# Reading a nanobody interface, substitution by substitution

The target is a carrier domain-containing protein from Alkalilimnicola ehrlichii, possibly a single domain of it: MYVAPRNPTEERIAALWQELLNVEKVGVYDNFFQVGGNSLIASRLLYRIHDVFEVELPLSQLFEATTVAAIAEMVEEQILREVDALSEHEAEALVD

The starting binder is a nanobody (VHH): QVQLVESGGGSVQAGGSLRLSCAASGRTIDLMTMAWFRQAPGKERENVAVILVLVGRTYYAESVKGRFTISRDNAKNTVYLQMNSLKPEDTAVYYCAADTSATGAGLRRNSFQYWGQGTQVTVSS

The site is mostly helical, with the target's hydrophobic Phe53, Ile79, Leu80 and Val83 among its charged Arg12, Glu54 and Asp84. The nanobody approaches with all three CDR loops. Numbering is sequential along each chain, not by an antibody scheme.

All structures and outcomes here are computed, not measured. Each trial is compared with the reference, the best design up to that point.

## Trial 1: R57P/S101R

The R57P/S101R variant's predicted grip is looser than the starting design's. In CDR2, Arg57 forms a salt bridge with the target's Asp84, which proline cannot do. In CDR3, Ser101 hydrogen-bonds to the target's Glu54. The variant has no reliable pose, so either substitution could be responsible.

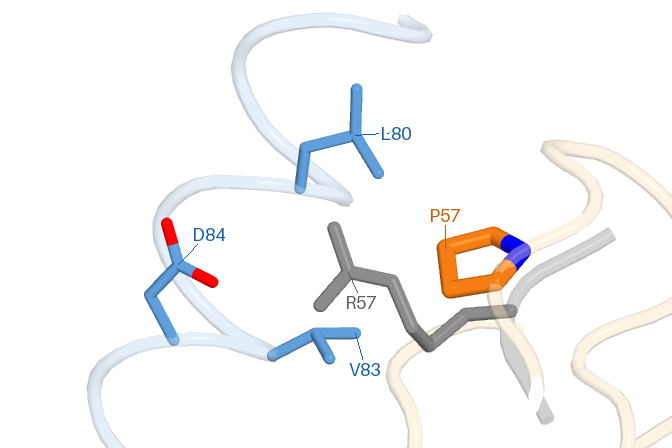
R57P near the target's Leu80, Val83 and Asp84, with the old side chain gray, the new one orange and target residues blue. In every panel, a dashed line is a polar contact in that particular model; some don't hold up in repeat predictions, and the text doesn't count them.

## Trial 2: L31P/T103I

For L31P/T103I, the prediction is greatly weakened binding. Leu31 in CDR1 rests against the target's Arg12 and Phe53, and Thr103 in CDR3 against its Glu54 and Ile79. Proline could shorten CDR1's reach and distort its backbone, but the variant's placement is too uncertain to tell.

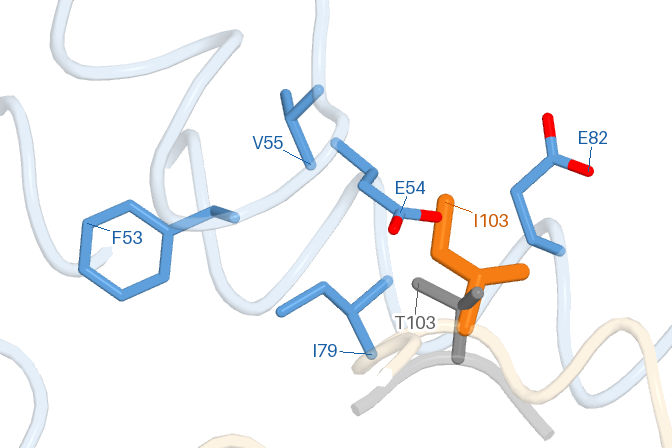
T103I near the target's Phe53, Glu54, Ile79 and Glu82.

## Trial 3: A102V/G106M

A102V/G106M brings a predicted gain in complex formation. Ala102 only grazes the target, whereas valine settles against its Phe53 and Ile79 and makes a backbone hydrogen bond to its Glu54. Neither glycine nor methionine at 106 holds a steady contact. Valine's fuller fit is a plausible cause, though it is not tested alone. Both substitutions enter the reference.

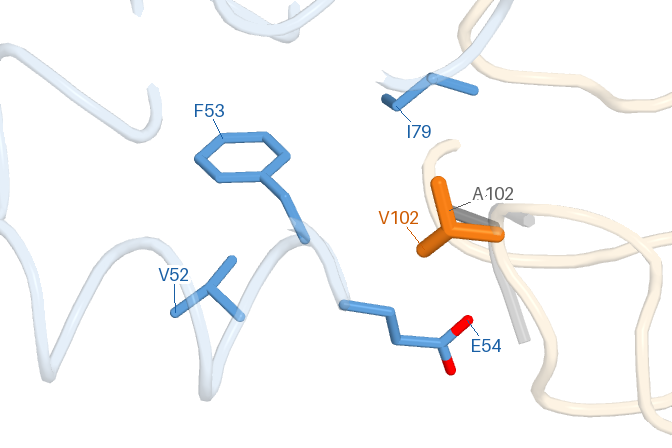
A102V near the target's Val52, Phe53, Glu54 and Ile79.

## Trial 4: L52S/S101N

With L52S/S101N, modelled binding comes out far weaker than the reference's. Leu52 in CDR2 covers the target's Val83, while Ser101 now just brushes its Glu54. No dependable pose emerges, but a small, polar serine is probably a poor partner for that valine.

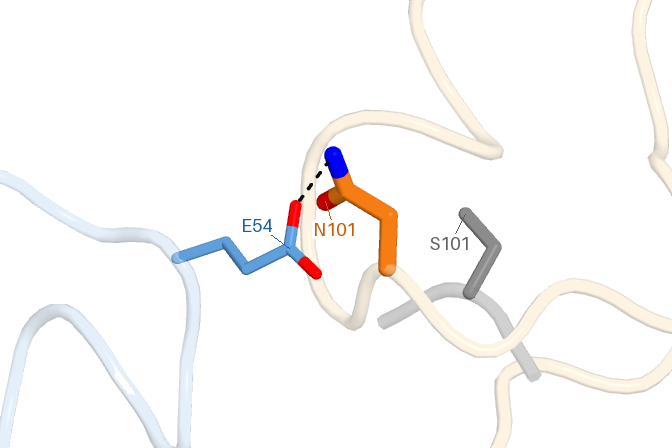
S101N near the target's Glu54.

## Trial 5: V102S/R108K

The V102S/R108K variant's computed grip is about the same, so the reference stays. Ser102 gives up valine's packing but keeps the backbone bond to the target's Glu54 and adds a hydrogen bond to the backbone of its Phe53. Lys108 trades arginine's salt bridge with the target's Glu90 for a backbone hydrogen bond and reaches its Leu86. These exchanges may balance out.

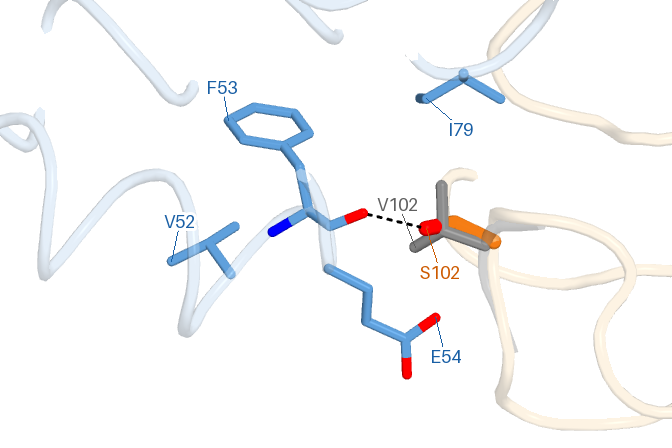
V102S near the target's Val52, Phe53, Glu54 and Ile79.

## Trial 6: V55Q

V55Q sharply weakens predicted binding and leaves no trustworthy pose. The binder's Val55, in CDR2, nestles against the target's Glu76, Ile79 and Leu80. Glutamine is longer and polar, likely a bad match for this largely hydrophobic helix surface.

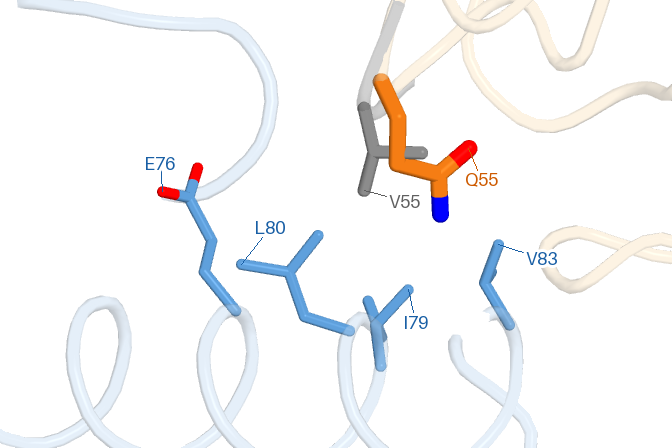
V55Q near the target's Glu76, Ile79, Leu80 and Val83.

## Trial 7: L31D/R57L

L31D/R57L means a large predicted loss in complex formation. Aspartate puts a charge where Leu31 meets the target's Phe53, and leucine cannot keep Arg57's salt bridge to the target's Asp84. Either could hurt, and the variant cannot be placed with confidence.

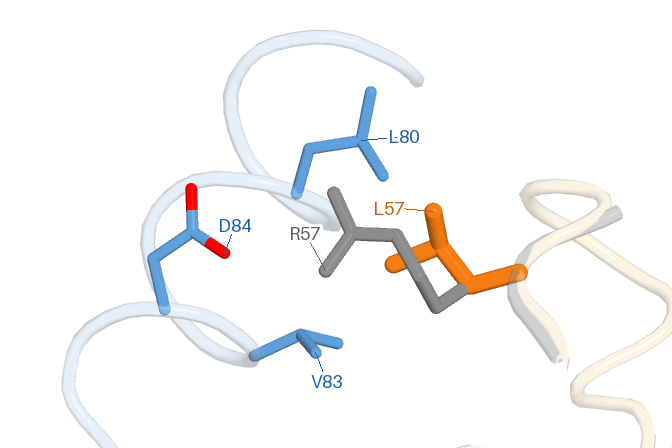
R57L, with the variant laid onto the earlier design's pose, near the target's Leu80, Val83 and Asp84.

## Trial 8: L52A

With L52A, predicted binding comes out weaker. Alanine scarcely reaches the target's Val83, and the binder's Asp30 slips off the target's Pro8. New contacts elsewhere do not compensate, suggesting that leucine's bulk helps seat the nanobody.

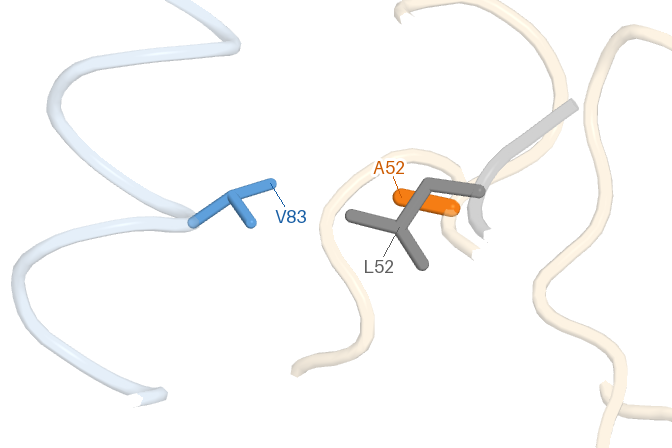
L52A near the target's Val83.

## Trial 9: V55L/S101T

The V55L/S101T variant's modelled grip is looser. Leu55 meets the same target residues as valine, and Thr101 remains at the fringe of the target's Glu54. However, the binder's Asp30, Arg57 and Val102 lose packing. The added bulk at either position may nudge the loops out of place.

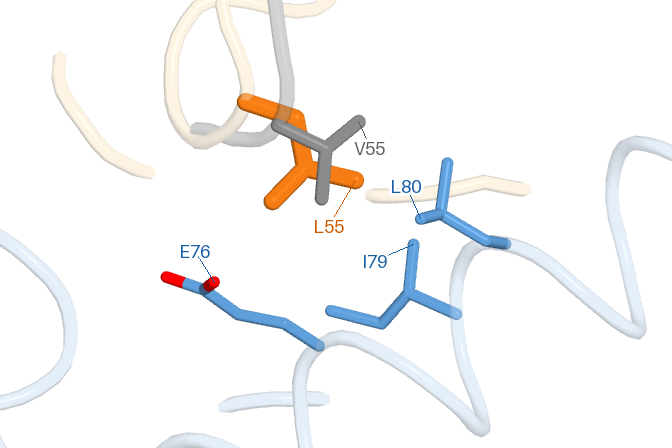
V55L near the target's Glu76, Ile79 and Leu80.

## Trial 10: T103I

T103I improves predicted binding and joins the reference. Threonine only skims the target here, while isoleucine packs against its Val83, and the binder's Leu107 gains contact with the target's Leu86. A larger nonpolar side chain seems to suit this helix face. The result also points toward L31P as the problem in trial 2, although the background differs.

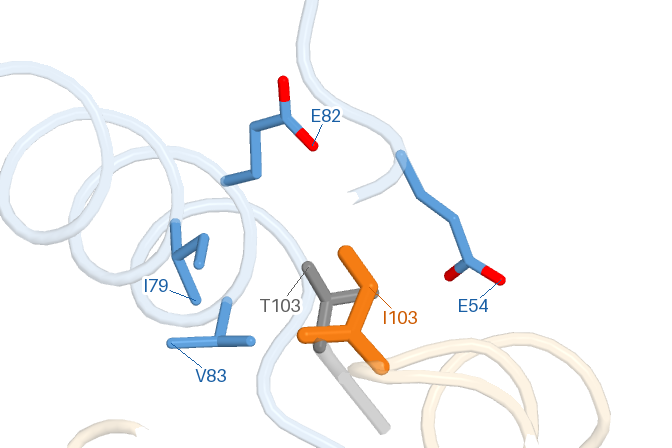
T103I near the target's Glu54, Ile79, Glu82 and Val83.

## Trial 11: L54F

L54F causes a large computed loss in complex formation. Leu54 in CDR2 fits against the target's Pro8, Thr9 and Phe53. Phenylalanine keeps only Thr9 of these and picks up the target's Ile79. The pose shifts, and the binder's Val55 loses the target's Glu76 and Ile79. The rigid ring is probably too bulky here.

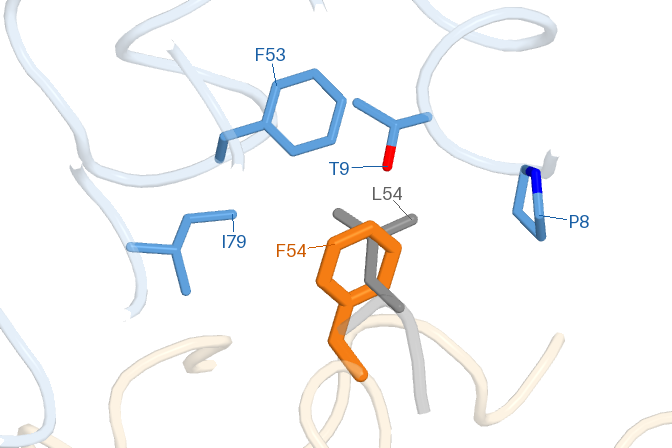
L54F near the target's Pro8, Thr9, Phe53 and Ile79.

## Trial 12: R57P/I103T

With R57P/I103T, predicted binding comes out far weaker. Pro57 still touches the target's Leu80, but the salt bridge to its Asp84 is gone. Thr103 hydrogen-bonds to the target's Glu54 instead of covering its Val83. Reversing trial 10 likely explains part of the drop, and the lost charge pair may add to it.

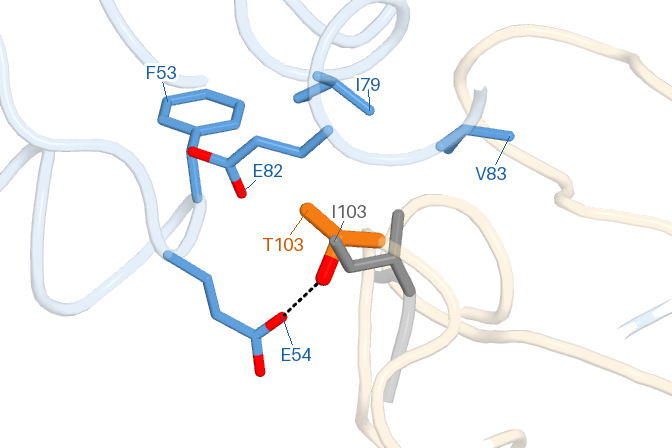
I103T near the target's Phe53, Glu54, Ile79, Glu82 and Val83.

## Trial 13: L54V/M106K

The L54V/M106K variant's predicted grip is much looser. Val54 loses all of leucine's partners and meets the target's Ile79 instead, while position 106 hardly engages the target before or after. Lysine's share is unknown, but together with trial 11 this suggests that position 54 needs leucine's particular shape.

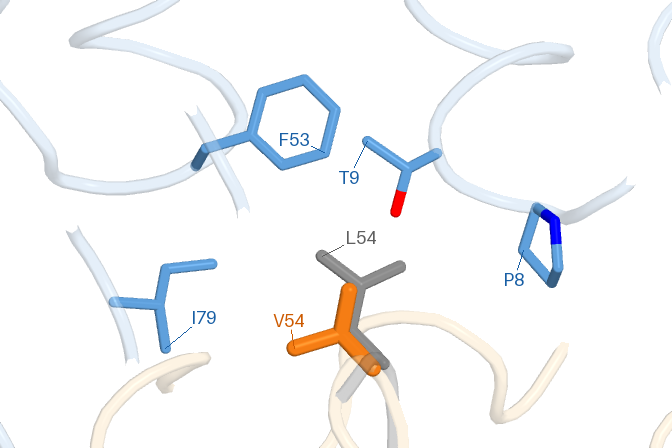
L54V near the target's Pro8, Thr9, Phe53 and Ile79.

## Trial 14: T58A/L107Y

For T58A/L107Y, the prediction is improved binding, and both substitutions carry forward. Position 58 in CDR2 has no lasting target contact, and Tyr107 in CDR3 lies against the target's Leu86 just as leucine does. The ring may offer a broader surface, but the contacts do not explain the gain.

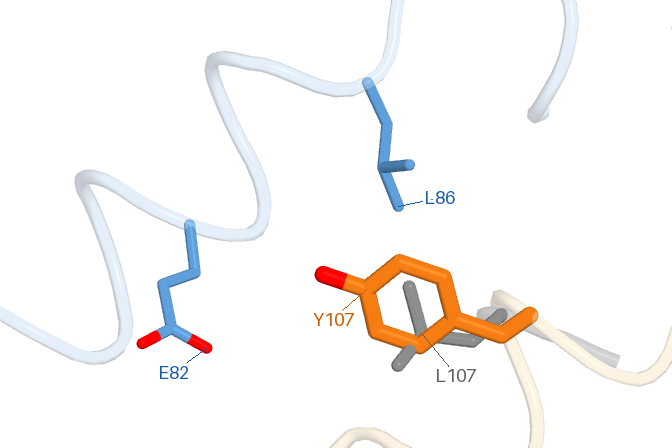
L107Y near the target's Glu82 and Leu86.

## Trial 15: D99S/A105G

D99S/A105G gives a predicted loss in complex formation. Neither CDR3 position steadily touches the target, yet Tyr107 comes off the target's Leu86. The effect may be indirect, perhaps through a more flexible loop.

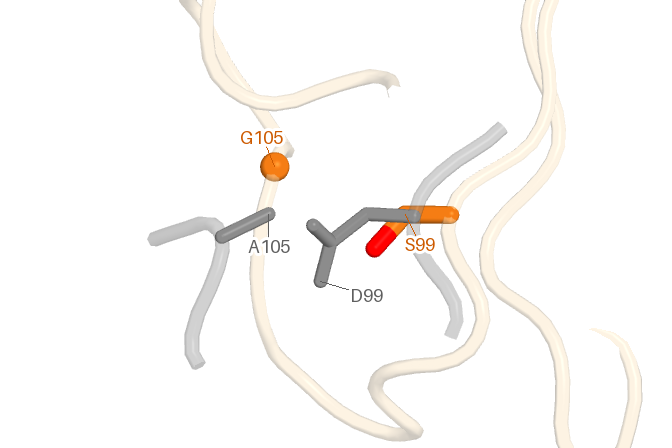
A105G from the D99S/A105G variant, with no target residue close enough to draw.

## Trial 16: L52A/D99S

With L52A/D99S, computed binding comes out far weaker. Ala52 again falls short of the target's Val83, and the binder's Thr28 and Asp30 lose their hydrogen bond and salt bridge to the target's Arg12. Position 99 stays out of contact. L52A is already unfavorable alone, and D99S may compound it.

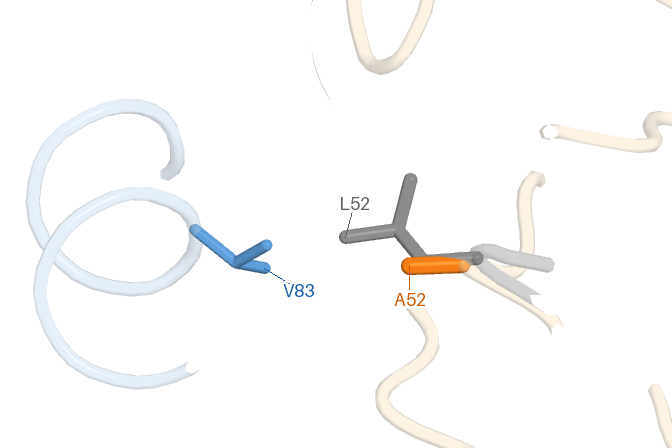
L52A near the target's Val83.

## Trial 17: A105G/Q113D

The A105G/Q113D variant's expected grip is looser. Neither CDR3 position holds on to the target, and the binder's Met106 and Arg109 actually gain packing on the target's Leu94. The contacts leave this loss unexplained, though Gly105 is shared with trial 15.

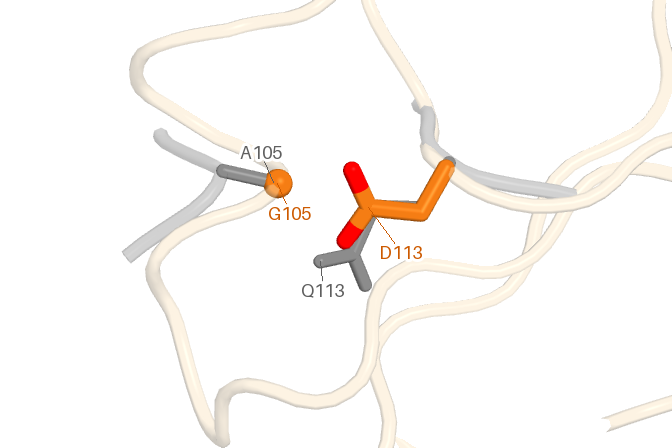
A105G from the A105G/Q113D variant, with no target residue close enough to draw.

## Trial 18: I103T/Y107L

I103T/Y107L weakens predicted binding. Thr103 exchanges packing on the target's Glu82 and Val83 for a hydrogen bond to its Glu54, and Leu107 moves from the target's Leu86 to its Leu94. Both reversions draw CDR3 contacts away from that stretch of the target, which plausibly accounts for the loss.

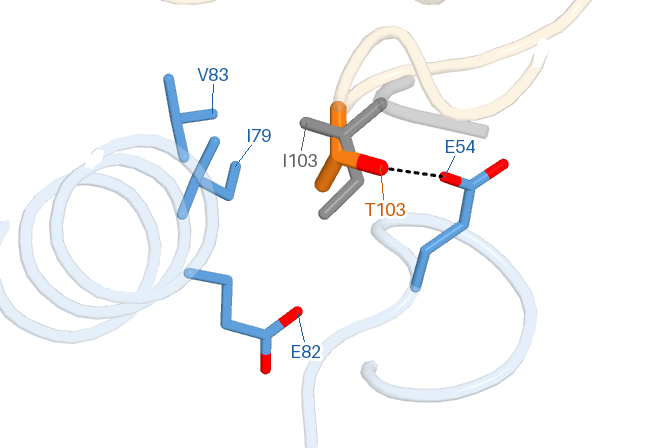
I103T near the target's Glu54, Ile79, Glu82 and Val83.

## Trial 19: T28L/N110M

T28L/N110M makes essentially no difference to predicted complex formation, so the reference stands. Leu28 in CDR1 cannot make threonine's hydrogen bond to the target's Arg12, while Met110 in CDR3 finds a new contact with the target's Leu94. The two may offset each other, or both may matter little.

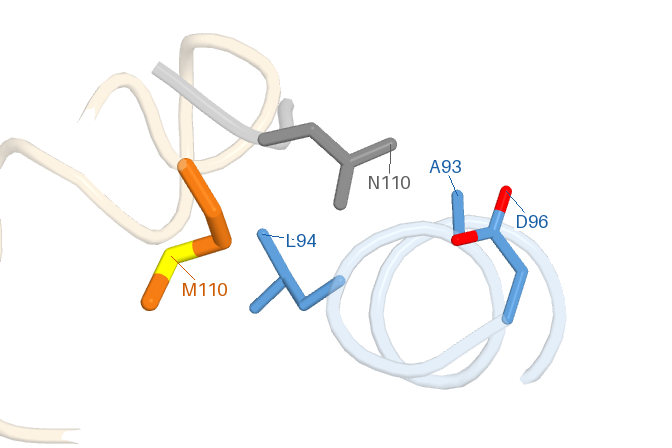
N110M near the target's Ala93, Leu94 and Asp96.

## The final design

The best design comes from trial 14 and carries T58A/A102V/T103I/G106M/L107Y. It is predicted to bind far better than the start, with a confidently modelled interface.

Its sequence is: QVQLVESGGGSVQAGGSLRLSCAASGRTIDLMTMAWFRQAPGKERENVAVILVLVGRAYYAESVKGRFTISRDNAKNTVYLQMNSLKPEDTAVYYCAADTSVIGAMYRRNSFQYWGQGTQVTVSS

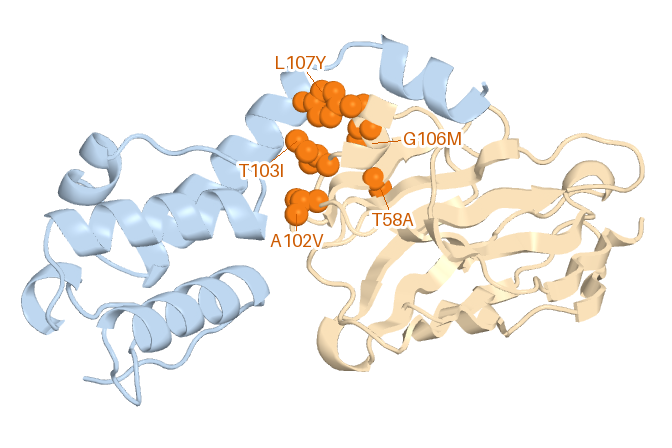
The final complex, with the target pale blue, the binder pale orange and side chains that differ from the start as orange spheres.

## What this target wants

The predictions favor a closely fitted hydrophobic core in CDR2: Leu52 on the target's Val83, Leu54 on its Pro8, Thr9 and Phe53, and compact Val55 on its Ile79 and Leu80. Leu31 in CDR1 adds cover for the target's Phe53.

In CDR3, they favor nonpolar Ile103 against the target's Val83 and, less certainly, Tyr107 against its Leu86. Position 102 bonds through its backbone to the target's Glu54 with either valine or serine, the latter tested only alongside R108K.

Around this core, the favored design pairs its Asp30 with the target's Arg12, its Arg57 with the target's Asp84, and its Arg109 with the target's Asp96, though no trial isolates these salt bridges.

The predictions argue most clearly against shrinking the binder's Leu52, enlarging Leu54 to phenylalanine or replacing Val55 with polar glutamine. On evidence from paired substitutions only, they also discourage proline or aspartate at 31, valine at 54, removing Arg57, and introducing Ser99 or Gly105.